# Mutating a nanobody against a blue-light sensor domain

The target, a BLUF (sensors of blue light using FAD) domain from Alphaproteobacteria: MHRLVYFSNANLDLNLSAIEGMVEMSAERNRPRRISGALLYNGLNFLQILEGPRQALTPLYLQIRMDSRHSGVVKLVHERISMRSFPDWGMKLVCGAPEYVAVARETAPREGGLSAMVDGFFSVGQAAAFAEHR

The starting binder, a nanobody of 121 residues: QVQLVESGGGLVQAGGSLRLSCAASGYTSNIFAMGWFRQAPGKEREGVAAMFAKTGSTLYADSVKGRFTISRDKGKNTVYLQMDSLKPEDTATYYCAAMLFSRSRSDAVQWGQGTQVTVSS

Modelled complex:
């Protein structure tokens, strides 16, 4: 069982309804492959968490890299896991308004590295991220 | 445009330590995370550690947890990777990366030039 996390720059032409439709179709296609996770969207970027068998994740990630709905895809993590954090959802969309950050924390298992990643991703939206944090 | 300059690579014996640094300069206000990636010959580039700009929260690859520590110097937009208990399998080119709030397809991640880390047994 593996977890793969990537970051990308979302295509600016996408609206939220299109992203929701993508996630629904992805959930249906991924469930038979035993792939689950979350797609996080903050209005500018995607952060996607994928969990499943290595043999299923590898070809899926290649397809994701070629998808025109985003660009600049970077794989942040590929790790072995003993237990899923998203066993029941298939693929869940988590949207990046500040009010959705609390919902994401409540619905995702509290795994230290995963929780930190969700918190960091949704703490964006400020123009001077590093400068403001000092 | 942000520029990243890495330093601190080198040759070290197994069990030894190195500290990598990465200074960010230029337009840094749109950085939401900085991190370290590595690439061994014949392998794809993999994430090692990252730090989110606003929260300071950190992420580590399982292969380096407990051995590597990412930290930062807020005053200079510099991140560090302290690498302890080094193993031969840590041998790679290490790249600093800045993950940007960018709407440009080519600007989602800025990469440094890389610094070589070689761990001899």
């Amino acid at each position: 069982m593996h977890r793969l996390v990537y970051f990308s720059n979302a295509n600016l032409d996408l609206n939220l309804s299109a992203i929701e439709g993508m996630v629904e179709m992805s959930a249906e296609r991924n469930r038979p492959r035993r792939i689950s996770g979350a797609l996080l969207y903050n209005g500018l970027n995607f952060l996607q968490i994928l969990e499943g068998p290595r043999q299923a994740l590898t070809p899926l990630y290649l397809q994701i890299r070629m998808d025109s709905r985003h660009s600049g895809v970077v794989k942040l993590v590929h790790e072995r896991i003993s237990m899923r954090s998203f066993p029941d959802w298939g693929m869940k969309l988590v949207c990046g308004a500040p009010e959705y950050v609390a919902v994401a924390r409540e619905t995702a298992p509290r795994e230290g590295g995963l929780s930190a990643m969700v918190d960091g991703f949704f703490s964006v939206g400020q123009a001077a991220a590093f400068a403001e944090h000092r | 445009q942000v520029q990243l300059v890495e330093s601190g690579g080198g040759l070290v014996q197994a069990g030894g330590s190195l500290r990598l640094s990465c200074a960010a300069s230029g337009y840094t206000s749109n950085i939401f995370a900085m991190g370290w990636f590595r690439q061994a010959p014949g392998k794809e580039r993999e994430g090692v550690a990252a730090m989110f700009a606003k929260t300071g929260s950190t992420l580590y690859a399982d292969s380096v947890k407990g051995r590597f520590t990412i930290s930062r110097d807020k005053g200079k937009n510099t991140v560090y990777l302290q690498m302890d208990s080094l193993k031969p399998e840590d041998t790679a080119t290490y790249y600093c990366a800045a993950m940007l709030f960018s709407r440009s397809r080519s600007d989602a991640v800025q990469w440094g030039q890389g610094t070589q880390v070689t761990v001899s047994s």

The site spans the target's strands around F7, L47 and L76, a helical stretch around M117 and F121, and neighboring loops. Numbering is sequential along each chain and follows no antibody scheme. All structures and binding effects here come from computation, not experiment. Each trial mutates the best design so far, at first the starting nanobody, which the model cannot place reliably on the target.

## Trial 1: V109W

With no settled pose, V109 in the binder's CDR3 has no known partner. What does a bulky tryptophan do here?

The design ranks lower, and the mutation is dropped. The pose remains uncertain, so contacts cannot explain the decline.

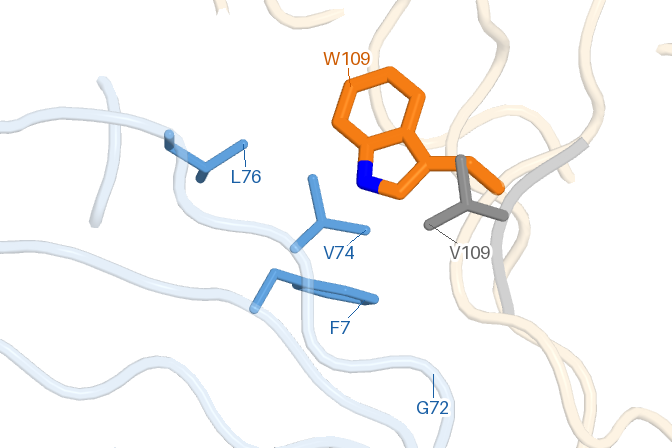
V109W near target F7, V74 and L76, with the old side chain gray, the new one orange and the target's residues blue. In every panel, a dashed line is a polar contact in that particular model; some don't hold up in repeat predictions, and the text doesn't count them.

## Trial 2: A53M and T55L

Neither A53 nor T55, both in the binder's CDR2, has dependable contacts. How do larger, greasier side chains fare?

Predicted binding is about the same, and neither mutation is kept. The nanobody still finds no definite placement.

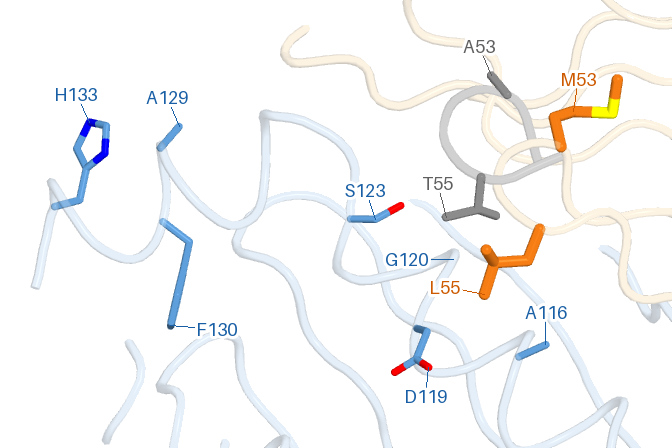
A53M and T55L near target A116, D119, G120 and S123.

## Trial 3: T55S

Serine keeps the hydroxyl of binder T55, still without a known partner, but lacks its methyl group. Does that matter?

The rank hardly moves, and threonine stays. With the pose unresolved, this says little about what the position needs.

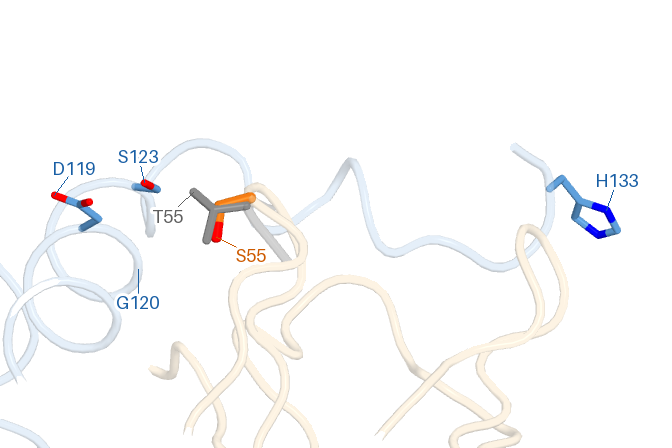
T55S near target D119, G120, S123 and H133.

## Trial 4: A33I

A33 in the binder's CDR1 has no established contacts either. What follows when it becomes a branched isoleucine?

The nanobody is far more likely to bind, by the model, and A33I is carried forward. A credible pose appears, with I33 lightly touching target L47 and L76. The contact is modest for such a gain, but the added hydrocarbon may help seat the nanobody on these nonpolar strand residues.

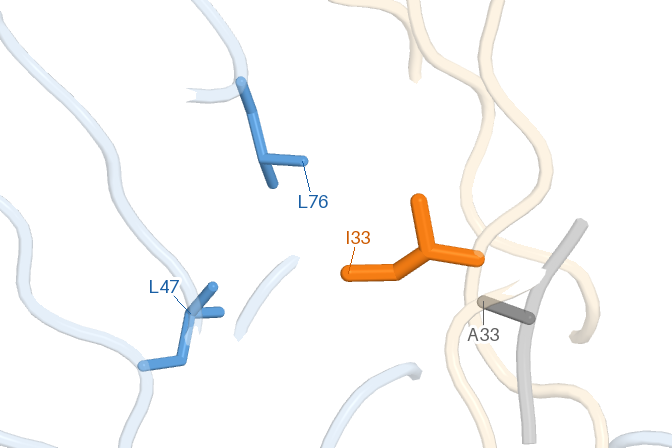
A33I near target L47 and L76.

## Trial 5: R103K

R103 in the binder's CDR3 lies against target L44. How does lysine, with the same charge, compare?

The predicted effect is neutral, so arginine remains. K103 also rests on L44, and binder W111 picks up target V74. Either long side chain can probably cover the leucine with its hydrocarbon stem.

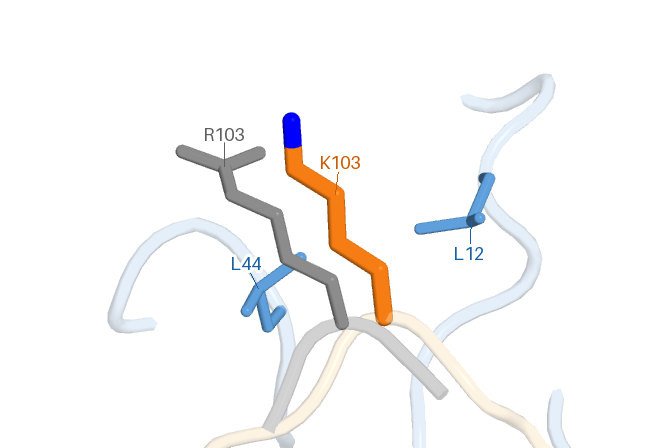
R103K near target L12 and L44.

## Trial 6: N30V and L100Q

Binder N30 in CDR1 grazes target V124, while L100 in CDR3 brushes target F7 and N45. What if the first turns nonpolar and the second polar?

This version ranks about level with the best design so far and is set aside. V30 sits more firmly on V124, Q100 keeps the same faint contacts, and binder V109 and W111 gain target V74. Both positions may be tolerant, or their effects may cancel.

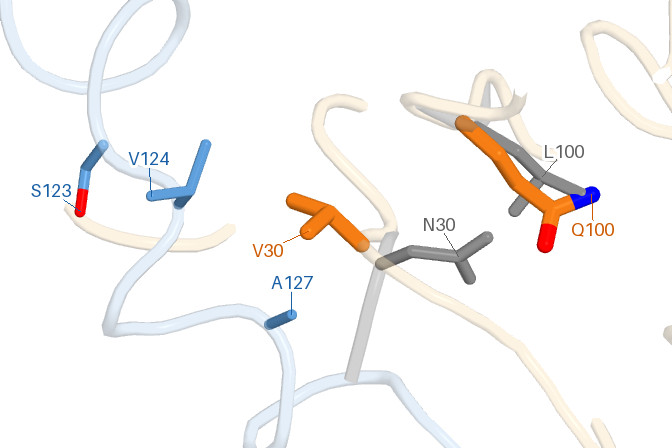
N30V and L100Q, with target S123, V124 and A127.

## Trial 7: F101I and R105I

In the binder's CDR3, F101 rests on target N42, L44 and V124, and R105 skims target N9 and S71. What does isoleucine at both positions do?

The pair is predicted to diminish binding and is discarded. I101 only grazes target L44, N45 and V124, and I105 grazes S71. Binder T55 and S57 also lose hydrogen bonds to the target backbone. Losing the broad ring is a plausible cause, though R105I may contribute.

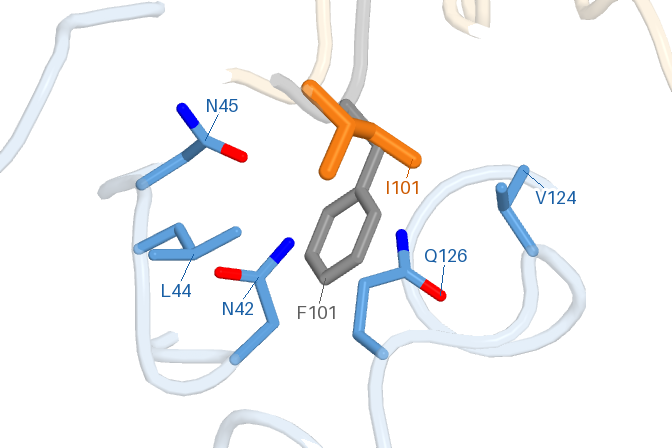
F101I near target N42, L44, N45 and V124.

## Trial 8: S57G and T58Y

In the binder's CDR2, S57 hydrogen-bonds to the backbone of target G113 and touches A116, while T58 has no lasting contact. What comes of removing one side chain and enlarging its neighbor?

The design ranks higher, and both mutations join A33I in the best design so far. G57 lightly touches target G113, A116 and M117, Y58 brushes G113, and binder F37 gains target L76. Glycine's flexibility may let the loop settle despite the lost hydrogen bond, but the credit cannot be divided between the mutations.

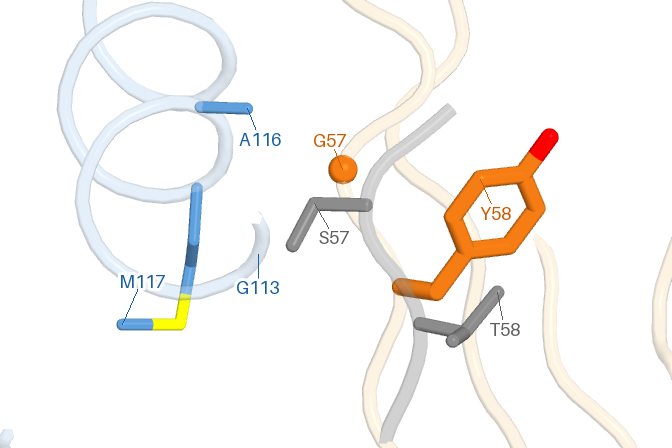
S57G and T58Y near target G113, A116 and M117.

## Trial 9: F52Y and G57S

F52 in the binder's CDR2 sits among target L47, M117, G120 and F121, and G57 skims target G113, A116 and M117. What happens when each gains a hydroxyl-bearing side chain?

The predicted effect is strongly negative, and both are rejected. The model no longer finds a reliable pose. Serine at 57 was compatible with one earlier, so suspicion falls on the tyrosine, whose hydroxyl may not fit these nonpolar surroundings.

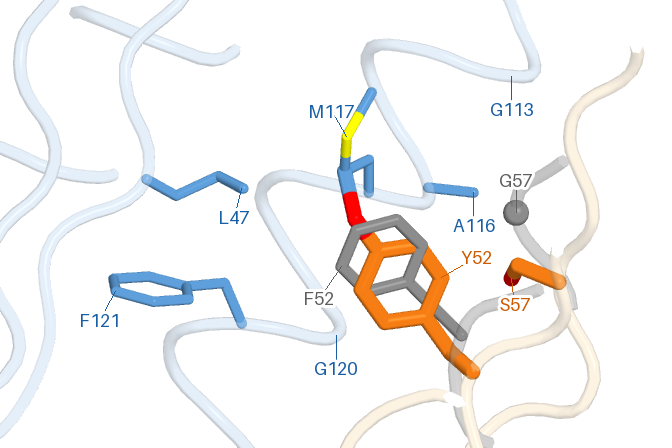
F52Y and G57S near target L47, G113, A116, M117, G120 and F121.

## Trial 10: F32W

F32 in the binder's CDR1 contacts target F7, N45, F121 and V124. How does a larger aromatic ring fare?

It ranks far lower and is not kept. The pose becomes uncertain again. Tryptophan is probably too large for the space between the target's strands and helix.

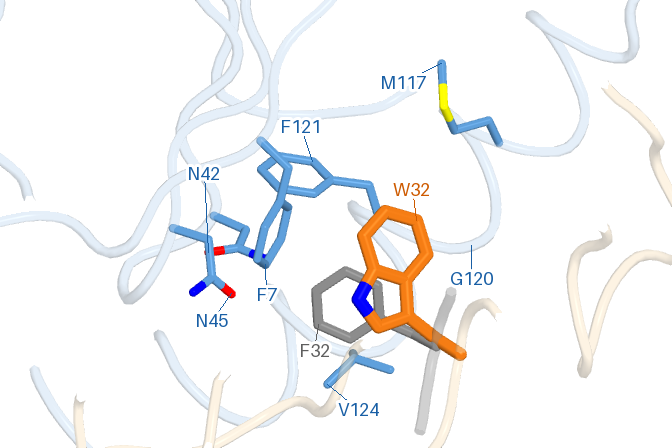
F32W near target F7, N45, F121 and V124.

## Trial 11: I33Y and F52Y

Binder I33 now grazes target F7, L47 and L76, while F52 meets target L47, M117, G120 and F121. What do tyrosines at both positions bring?

By the model, this nanobody is much less likely to bind, so neither stays. Y33 lies against target L47, L76, M117 and F121 and hydrogen-bonds to the backbone of the latter pair, but Y52 keeps only G120. Binder F37, K54 and T55 lose interactions, and binder D62 nears the like-charged target E79. The rings may compete for one space, showing that a residue can gain contacts while the design suffers.

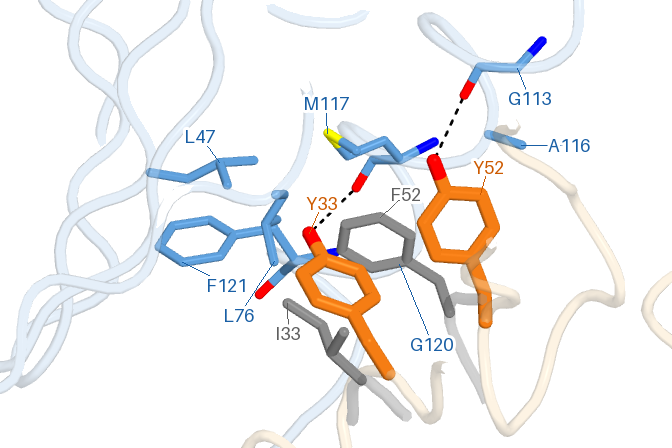
I33Y and F52Y near target L47, L76, M117, G120 and F121.

## Trial 12: F101L and R105N

Binder F101 covers target N42, L44 and V124. Binder R105 now lies on target N9 and hydrogen-bonds to the backbone of A10 and L44. How do leucine and asparagine compare?

They are predicted to diminish binding sharply and are dropped. L101 retains only target V124, and N105 bonds to target N9 through backbone. Binder L59 and K65 lose target V5 and E79. Both replacements probably lack the reach of the originals, though their shares of the loss are unknown.

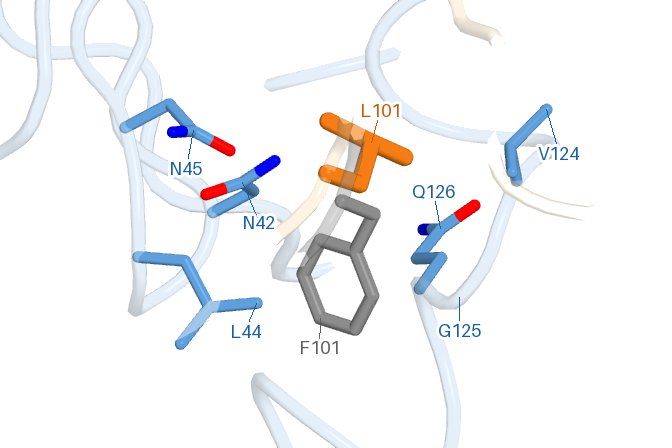
F101L near target N42, L44 and V124.

## Trial 13: G57R

Binder G57 sits lightly against target G113, A116 and M117. What is the effect of a long, positively charged arginine?

The predicted effect is negative, and glycine stays. R57 hydrogen-bonds to the backbone of target G112 and G113 and rests on G113 and A116, but it also approaches target R3. Repulsion between the arginines, or lost loop flexibility, may outweigh the new bonds.

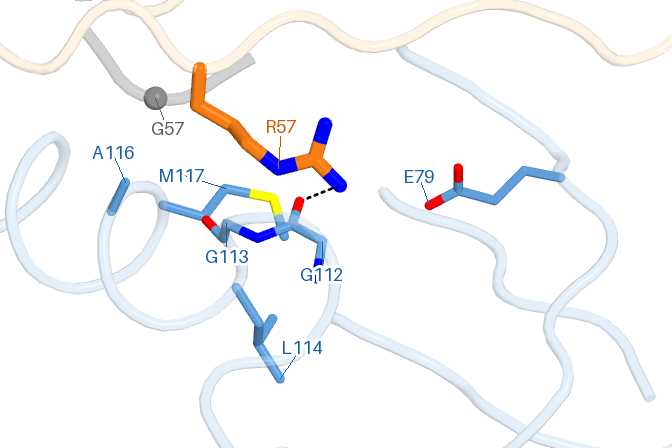
G57R near target G112, G113, A116 and M117.

## Trial 14: T55Y and M99Y

Binder T55 hydrogen-bonds to the backbone of target A116 and lies along A116, D119 and G120. M99 in the binder's CDR3 rests on target F7 and L76. What if both become tyrosine?

The design falls far down the ranking, and the pair is discarded. No dependable pose remains. Either ring could crowd a close-fitting spot. The earlier neutral changes at 55 came before any settled pose, so they are no evidence of spare room.

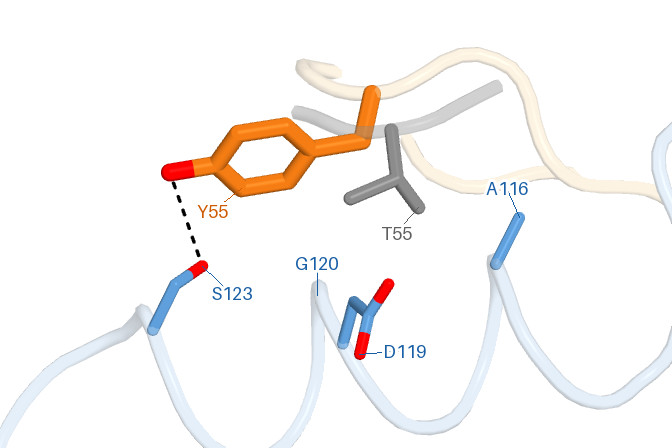
T55Y near target A116, D119, G120 and S123.

## Trial 15: L59Y and F101P

L59 in the binder's CDR2 nestles among target V5, L76, V77 and M117, and binder F101 spans target N42, L44 and V124. How do tyrosine and proline fare?

Binding becomes far less likely in the model, and neither is retained. Y59 holds only target V77, while P101 touches target L44, V124 and A128 but not N42. Binder F32 and F52 also lose contacts. A poorly fitting ring at 59, a constrained backbone at 101, or both could be responsible.

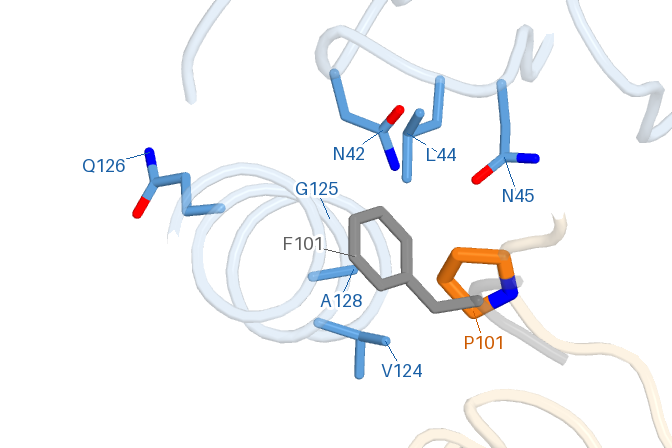
F101P near target N42, L44, V124 and A128.

## Trial 16: L59F

Binder L59 again starts among target V5, L76, V77 and M117. What does phenylalanine, nonpolar like leucine, do on its own?

This mutation is predicted to diminish binding greatly, so leucine remains. F59 keeps V77 and M117 but loses V5 and L76. Binder F37, F52 and T55 each give up contact, and binder D62 approaches the like-charged target E79. As L59Y also suggested, a flat ring seems to fit this hollow less well than a branched chain.

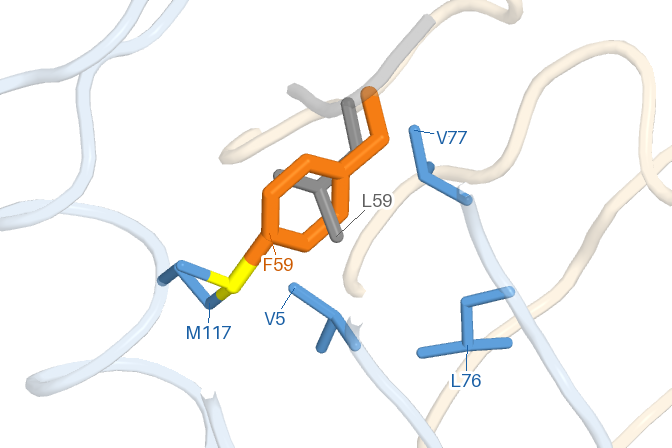
L59F near target V5, L76, V77 and M117.

## Trial 17: F101V and V109L

Binder F101 lies across target N42, L44 and V124, and binder V109 now sits on target F7 and V74. What follows from shrinking the first and lengthening the second?

The result ranks much lower and is set aside. V101 keeps only V124, L109 keeps only V74, and binder K54 loses target S123. Every replacement tried at 101 has lost target N42, which suggests the ring's reach matters, although each came with a second mutation.

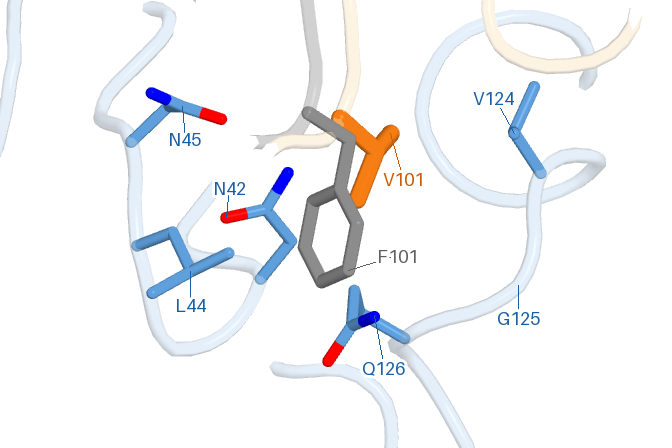
F101V near target N42, L44 and V124.

## Trial 18: F32L and F52A

Binder F32 touches target F7, N45, F121 and V124, and binder F52 touches target L47, M117, G120 and F121. What happens when both rings give way to smaller side chains?

The pair is predicted to boost binding greatly, and both are kept. L32 retains F7, F121 and V124, while A52 touches only M117. Elsewhere, binder I33 gains target M117, binder A50 gains target L76, and binder D62 forms a backbone-to-backbone hydrogen bond with target H78. Less bulk may let the surfaces close together, consistent with the poor showing of larger residues at both positions. Neither mutation is tested alone.

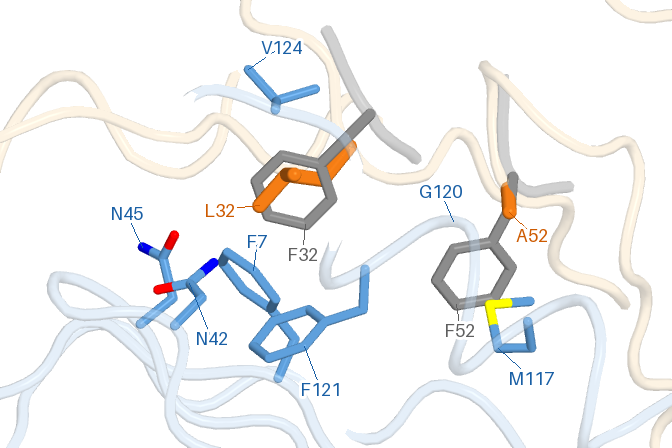
F32L and F52A near target F7, N45, M117, G120, F121 and V124.

## The resulting design

The best design overall carries F32L, A33I, F52A, S57G and T58Y. It ranks far above the start, and the model is confident of its interface.

Its sequence: QVQLVESGGGLVQAGGSLRLSCAASGYTSNILIMGWFRQAPGKEREGVAAMAAKTGGYLYADSVKGRFTISRDKGKNTVYLQMDSLKPEDTATYYCAAMLFSRSRSDAVQWGQGTQVTVSS

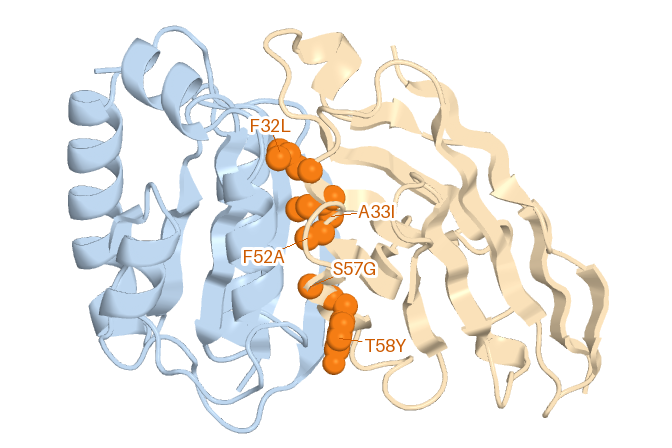
The whole final complex, with the target pale blue, the binder pale orange and the side chains that differ from the start as orange spheres.

## What this target wants from a binder

The predictions favor compact nonpolar side chains over the patch formed by target F7, L47, L76, M117 and F121. On the binder, that means isoleucine at 33, and leucine at 32 paired with alanine at 52, supported by F37, A50, M99 and V109. Binder 59 favors leucine, which finally meets target V5, V77, L114 and M117. The aromatic ring that appears worth keeping is binder F101, spread over target N42, L44 and V124.

Beside the target's helix, the favored design has a small hydrogen-bonding threonine at 55, and glycine at 57 together with tyrosine at 58. Around the rim, binder D62, K65 and R103 form modelled salt bridges with target R80, E79 and E132, respectively, though their value is not established by these trials.

The predictions argue against tryptophan at binder 32, an aromatic at 59 and arginine at 57, near target R3. Less certainly, since they come only in pairs, they disfavor tyrosine at 33, 52, 55 or 99 and smaller residues at 101. Overall, they favor a close fit across the whole face over extra bulk or extra contacts at any one position.